Mutating a minibinder against an AbiEi antitoxin domain protein

The target is the AbiEi antitoxin C-terminal domain-containing protein from Cloacibacillus evryensis.

Target sequence: MIWDYIAANYEENQPILAAQLRKASGVPSNNLRQNLKFLTDKGKLKRFDNGVYYIPGRSRLKSGAALSPSRVAEAKYIMQDGCVCGYYAGLKFANMLGITTQVPNVVEIVSNNASAKLRTVEMRGIRILLRKTRAVITSENYLALQFLDMLNTAEAYSELSEDRLYSLLKEYIKKTGITSGMISNYIGAFPDRVARILIEKRLFNVFA

Starting binder sequence: DRDRDRSEDEKRELLKALMIQILNMAQRFSRSSGRHDPGSVRRLRSFIFRFYRYLLLFFPPDEQEIFLRLLKRFQ

All structures and binding effects described here are computed predictions, and none has been measured.

The first mutant, L15V/L18I, is predicted to bind the target worse than the starting sequence, which stays as the parent. In the binder's first helix, Leu15 rests on target Phe204, while Leu18 lies against target Ala195, Leu198, Ile199 and Phe204. The mutant cannot be placed reliably on the target. Both new side chains branch next to the backbone, which may suit the helix and this hydrophobic patch less well, but their effects cannot be separated.

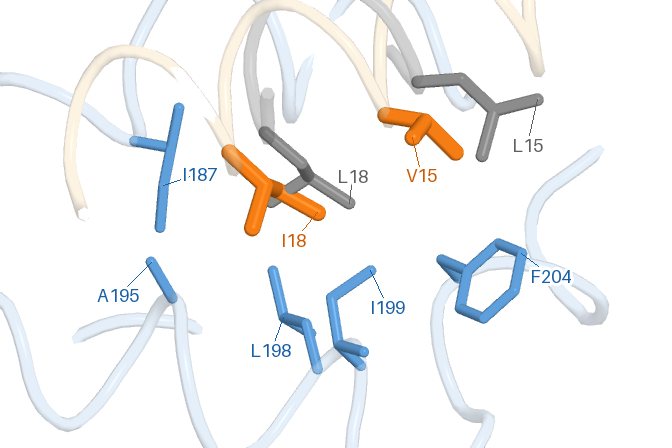
Binder mutations L15V/L18I, with old side chains in gray, new ones in orange, and target Ile187, Ala195, Leu198, Ile199 and Phe204 in blue. These views use one predicted model apiece and draw its polar contacts as dashes; the description keeps to bonds found in a majority of the models.

Predicted engagement of the target by the K11R/L14I mutant wanes sharply. On the first helix, binder Lys11 only grazes the target, whereas Leu14 nestles among target Ser180, Ile183, Ser184, Phe204 and Phe207. No dependable binding mode emerges for the mutant. Reshaping the well-packed leucine is a plausible cause, though the arginine could also contribute. Neither mutation is kept.

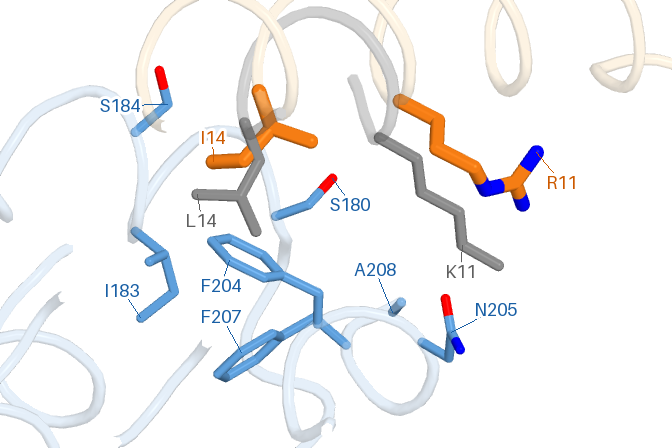
K11R/L14I on the binder, with target residues including Ser180, Ile183, Phe204 and Phe207.

Mutant L14Q/Q21M shows a large loss in computed affinity and is dropped. Its position on the target is uncertain, so only the old contacts offer clues. Glutamine puts a polar amide where binder Leu14 meets the target's isoleucine and phenylalanines, probably a poor match. Methionine replaces binder Gln21, which lies against target Ala195, and its share of the loss is unknown.

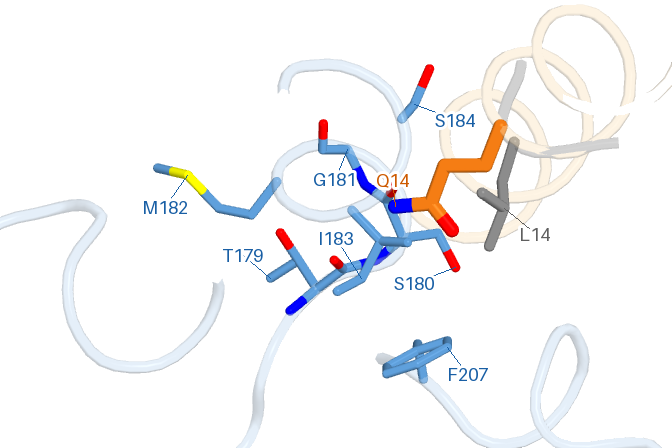
L14Q, with the mutant superimposed on the parent's pose, near target Ser180, Ile183, Ser184 and Phe207.

It would seem that I22L leaves predicted affinity for the target higher. This first-helix residue touches target Ile199 both before and after, so the contacts alone do not explain the gain. Leucine generally favors a helix more than isoleucine does, and it may also fit Ile199 more comfortably. I22L joins the parent sequence.

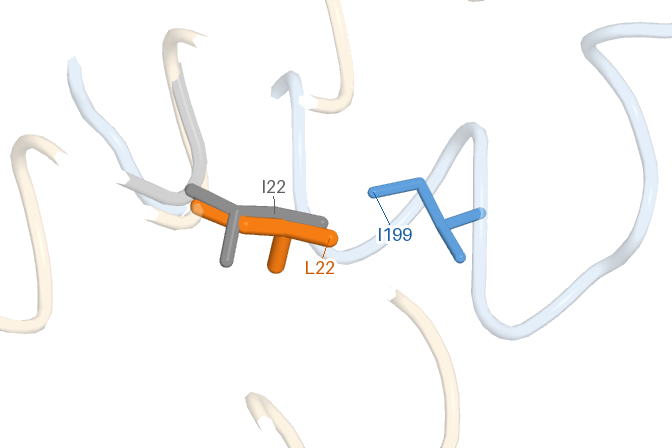
I22L on the binder beside target Ile199.

The Q21R/L71I mutant is predicted to bind the target better. Binder Arg21 keeps glutamine's contact with target Ala195, adds packing and a salt bridge with target Asp192, and hydrogen bonds to the target backbone at Ile187, Phe190 and Pro191. Binder Leu18 meanwhile loses its contact with Ala195. Arginine's long, positively charged side chain suits a loop offering backbone oxygens and an acid, making it the likelier contributor. Binder position 71, in the third helix, has no persistent target contact with either residue, though an indirect effect is possible. Both mutations enter the parent sequence.

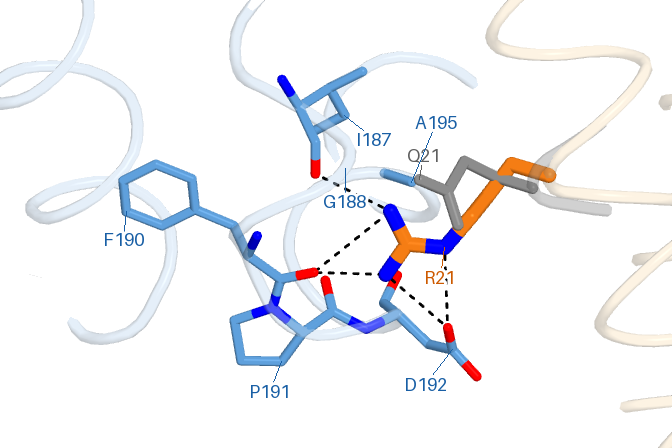
Q21R on the binder with target Ile187, Phe190, Pro191, Asp192 and Ala195.

Modelled engagement of the target by the E13R mutant persists essentially unchanged. Binder Glu13, on the first helix, just brushes target Ser184. Arginine there forms a hydrogen bond to target Asn185, while binder Arg21 loses its packing against target Asp192. A new hydrogen bond need not help, perhaps because water already satisfies the same groups. The mutation is not retained.

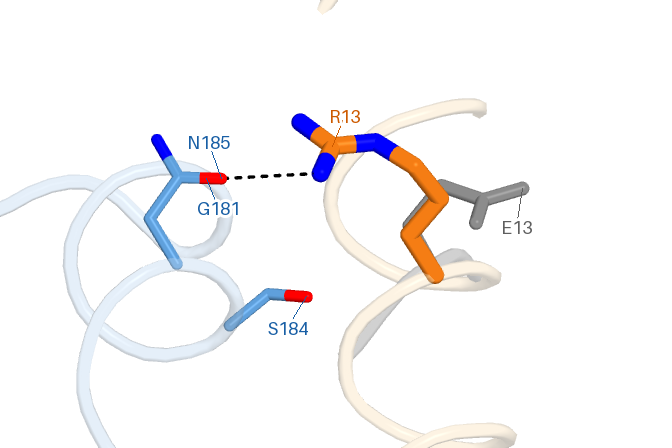
E13R on the binder with target Gly181, Ser184 and Asn185.

Mutant K11M/F47R brings a large loss in predicted affinity and is set aside. Binder Met11 settles against target Asn205. In the second helix, binder Phe47 lies across target Arg196 and Glu200, but its replacement scarcely reaches Glu200 and may be repelled by Arg196. Elsewhere, binder Leu18 trades target Phe204 for Ala195, and binder Arg21 loses its hydrogen bond to target Pro191. This pair alone cannot show which mutation is responsible.

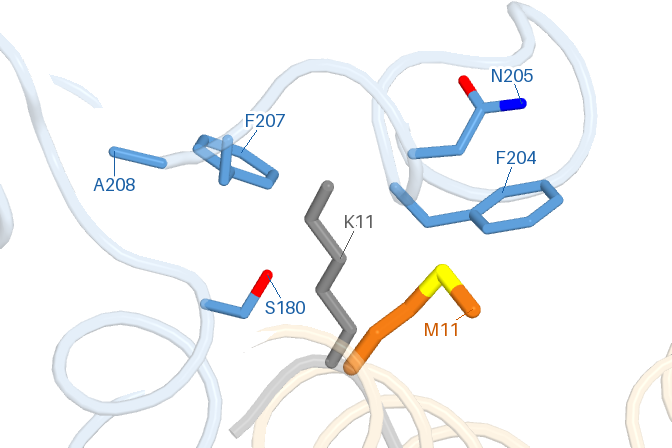
K11M from the double mutant, with target Ser180, Phe204, Asn205, Phe207 and Ala208.

On its own, K11M appears to leave computed affinity far lower, so the previous loss need not come from F47R. Binder Lys11 only skims target Ser180, Phe207 and Ala208, while methionine gains a contact with target Asn205 and binder Leu18 regains target Ala195. These contacts do not account for the drop; lysine's charge may matter in a way they miss. The parent sequence keeps Lys11.

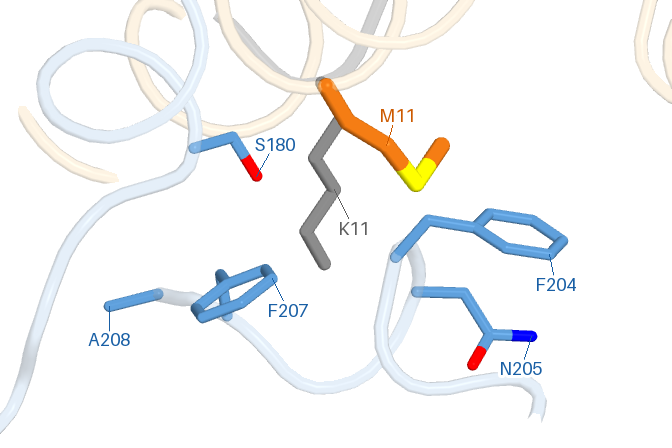
K11M alone, with target Ser180, Phe204, Asn205, Phe207 and Ala208.

The E10K mutant is expected to bind the target far worse. Binder Glu10, early in the first helix, sits against target Ser180 and Gly181 and hydrogen bonds to the Gly181 backbone. These residues begin a target helix, where free backbone amides tend to welcome a negative charge. Lysine would reverse that match, and the mutant has no trustworthy placement. Glu10 stays.

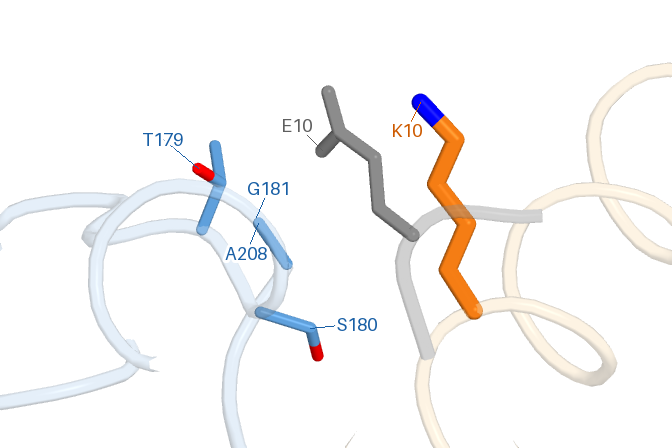
E10K on the binder with target Thr179, Ser180, Gly181 and Ala208.

Predicted engagement of the target by the A17L mutant holds about steady. Binder Ala17, in the first helix, is only just within reach of target Ser184 and Ile187. The larger leucine presses on Ser184, but binder Leu14 loses its own contact with that serine. One contact seems simply to replace another, and the parent sequence is unchanged.

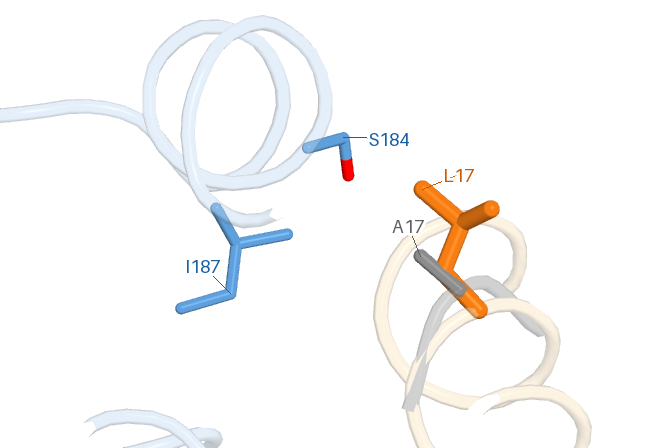
A17L on the binder with target Ser184 and Ile187.

For mutant L22D, the prediction is a large loss in affinity, with no well-defined complex. Isoleucine and leucine at binder position 22 both give target Ile199 a hydrophobic partner. Aspartate would have to shed water from its charge to sit there, and it is also a poorer helix former. Leu22 is retained.

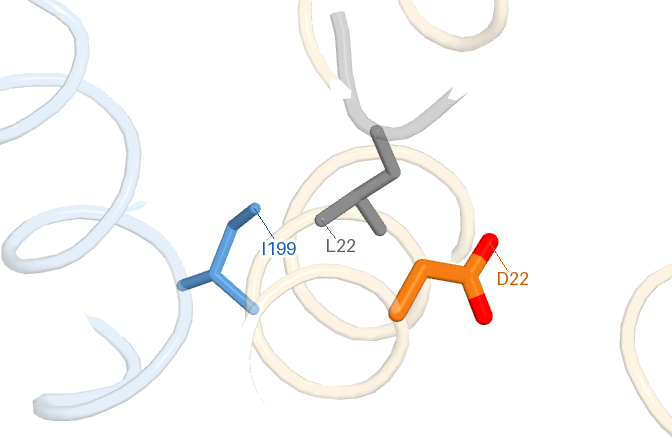
L22D, with the mutant superimposed on the parent's pose, beside target Ile199.

It would seem that R21N leaves modelled affinity much lower. Binder Asn21 makes only glancing contact with target Ile187, Gly188 and Ala195, giving up the backbone hydrogen bonds and the Asp192 salt bridge. Packing also shifts along the first helix: binder Glu10 no longer rests on target Ser180 and Gly181, and binder Leu18 exchanges target Phe204 for Ile187. Short, neutral asparagine apparently cannot do arginine's job, which supports crediting Arg21 for the earlier gain. Arg21 stays.

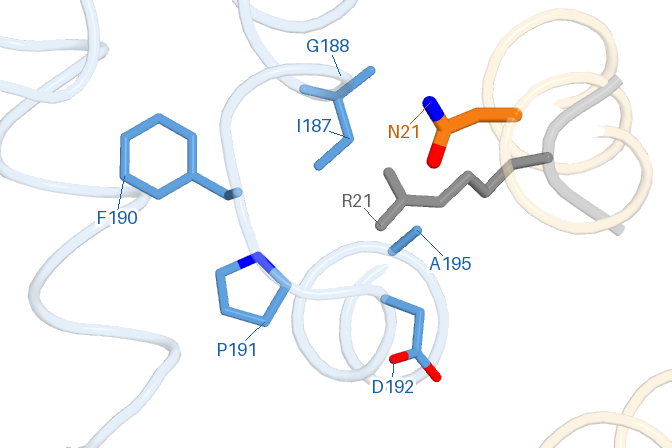
R21N on the binder with target Ile187, Gly188, Phe190, Pro191, Asp192 and Ala195.

The F51K mutant is predicted to bind the target far worse and is discarded. Binder Phe51, in the second helix, covers target Ile199 and Glu200. Lysine could in principle pair with that glutamate, yet no credible bound arrangement results. The ring's broad hydrophobic face against Ile199 is probably worth more than a possible charge pair.

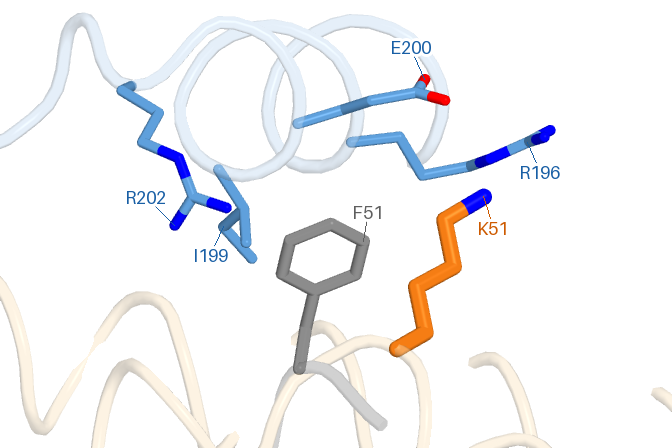
F51K, with the mutant superimposed on the parent's pose, near target Arg196, Ile199, Glu200 and Arg202.

Computed engagement of the target by the F47W mutant intensifies. Binder Phe47 contacts target Arg196 and Glu200, whereas tryptophan contacts only Arg196. Its larger, electron-rich ring may be a better partner for the positively charged arginine, so the quality of a contact could outweigh the loss of another. F47W joins the parent sequence.

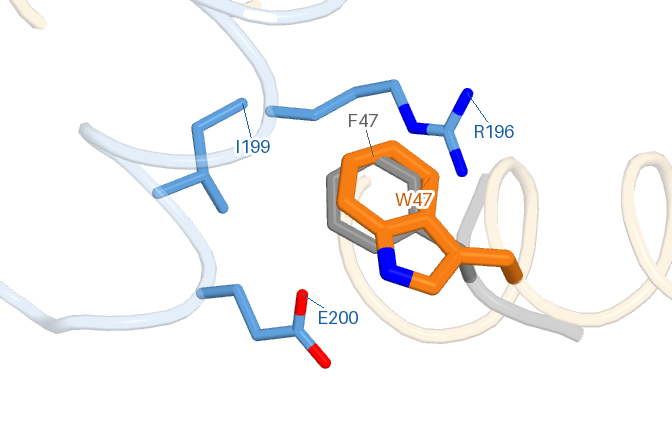
F47W on the binder with target Arg196, Ile199 and Glu200.

Mutant L14V/R28K registers a large loss in predicted affinity. Binder Val14 still touches target Ser180, Ile183 and Ser184 but no longer reaches Phe204 or Phe207, and binder Glu10 loses its hydrogen bond to target Gly181. Farther along the first helix, Lys28 preserves arginine's salt bridge to target Asp192. The shorter side chain at position 14 is therefore the likelier cause, although it is not tested alone. Neither mutation is kept.

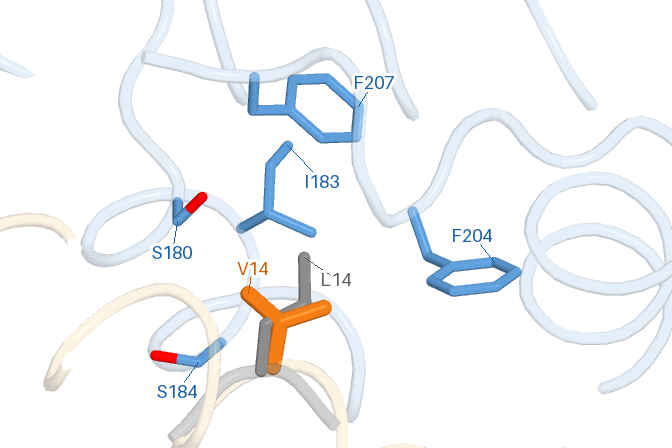
L14V on the binder with target Ser180, Ile183, Ser184, Phe204 and Phe207.

M25K appears to leave expected affinity far lower. Binder Met25, in the first helix, lies against target Asp192 and Arg196, and the mutant lacks a reliable bound position. Lysine might attract the aspartate but would also bring like charge close to the arginine, so neutral, flexible methionine may suit this spot better. Met25 stays.

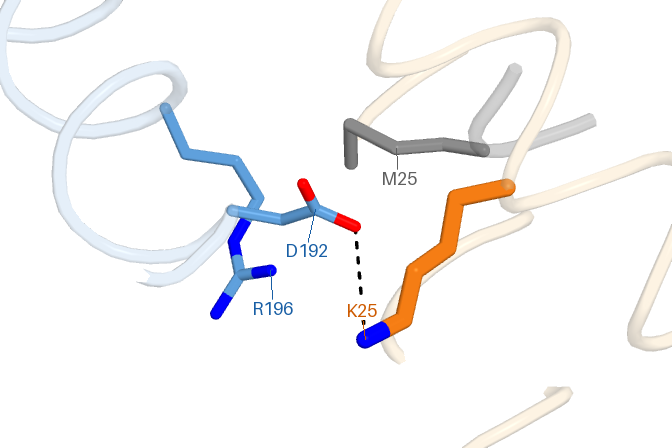
M25K on the binder with target Asp192 and Arg196.

The best design overall is Q21R/I22L/F47W/L71I. It is predicted to bind far better than the starting sequence, and its interface is modelled with confidence.

Final binder sequence: DRDRDRSEDEKRELLKALMIRLLNMAQRFSRSSGRHDPGSVRRLRSWIFRFYRYLLLFFPPDEQEIFLRLIKRFQ

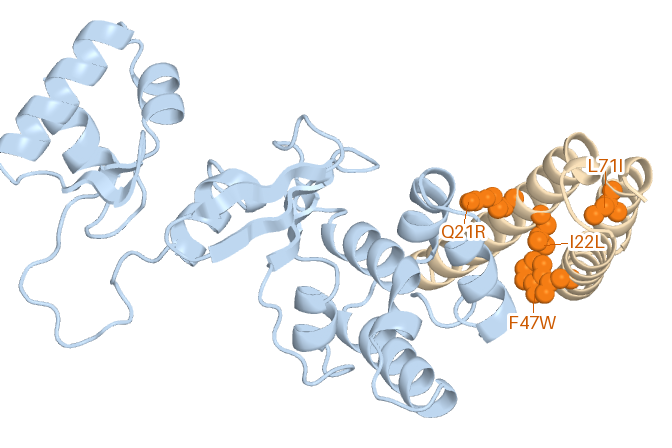
The whole final complex, with the target in pale blue, the binder in pale orange and the Q21R/I22L/F47W/L71I side chains as orange spheres.

The predictions favor a binder that covers target Ile199 and Phe204 with hydrophobic side chains: Leu14, Leu15, Leu18 and Leu22 from its first helix, and Phe51, Tyr54, Leu55 and Phe58 from its second. Shape appears to matter, since leucine outperforms isoleucine at position 22, and every mutant replacing Leu14, Leu15 or Leu18 fares worse, though always as part of a double mutation.

Around that patch, they favor an acid at binder position 10 for the target backbone at Gly181, and arginine at 21 for the target's loop backbone and Asp192, which binder Arg28 also pairs with. Target Arg196 is best served, among the residues tried, by binder Met25 and Trp47. The changes to avoid are aspartate at binder position 22, lysine at 10, 25 or 51, asparagine at 21, and methionine in place of the lightly contacting Lys11. Added contacts from Arg13 or Leu17 on the binder bring no clear predicted benefit.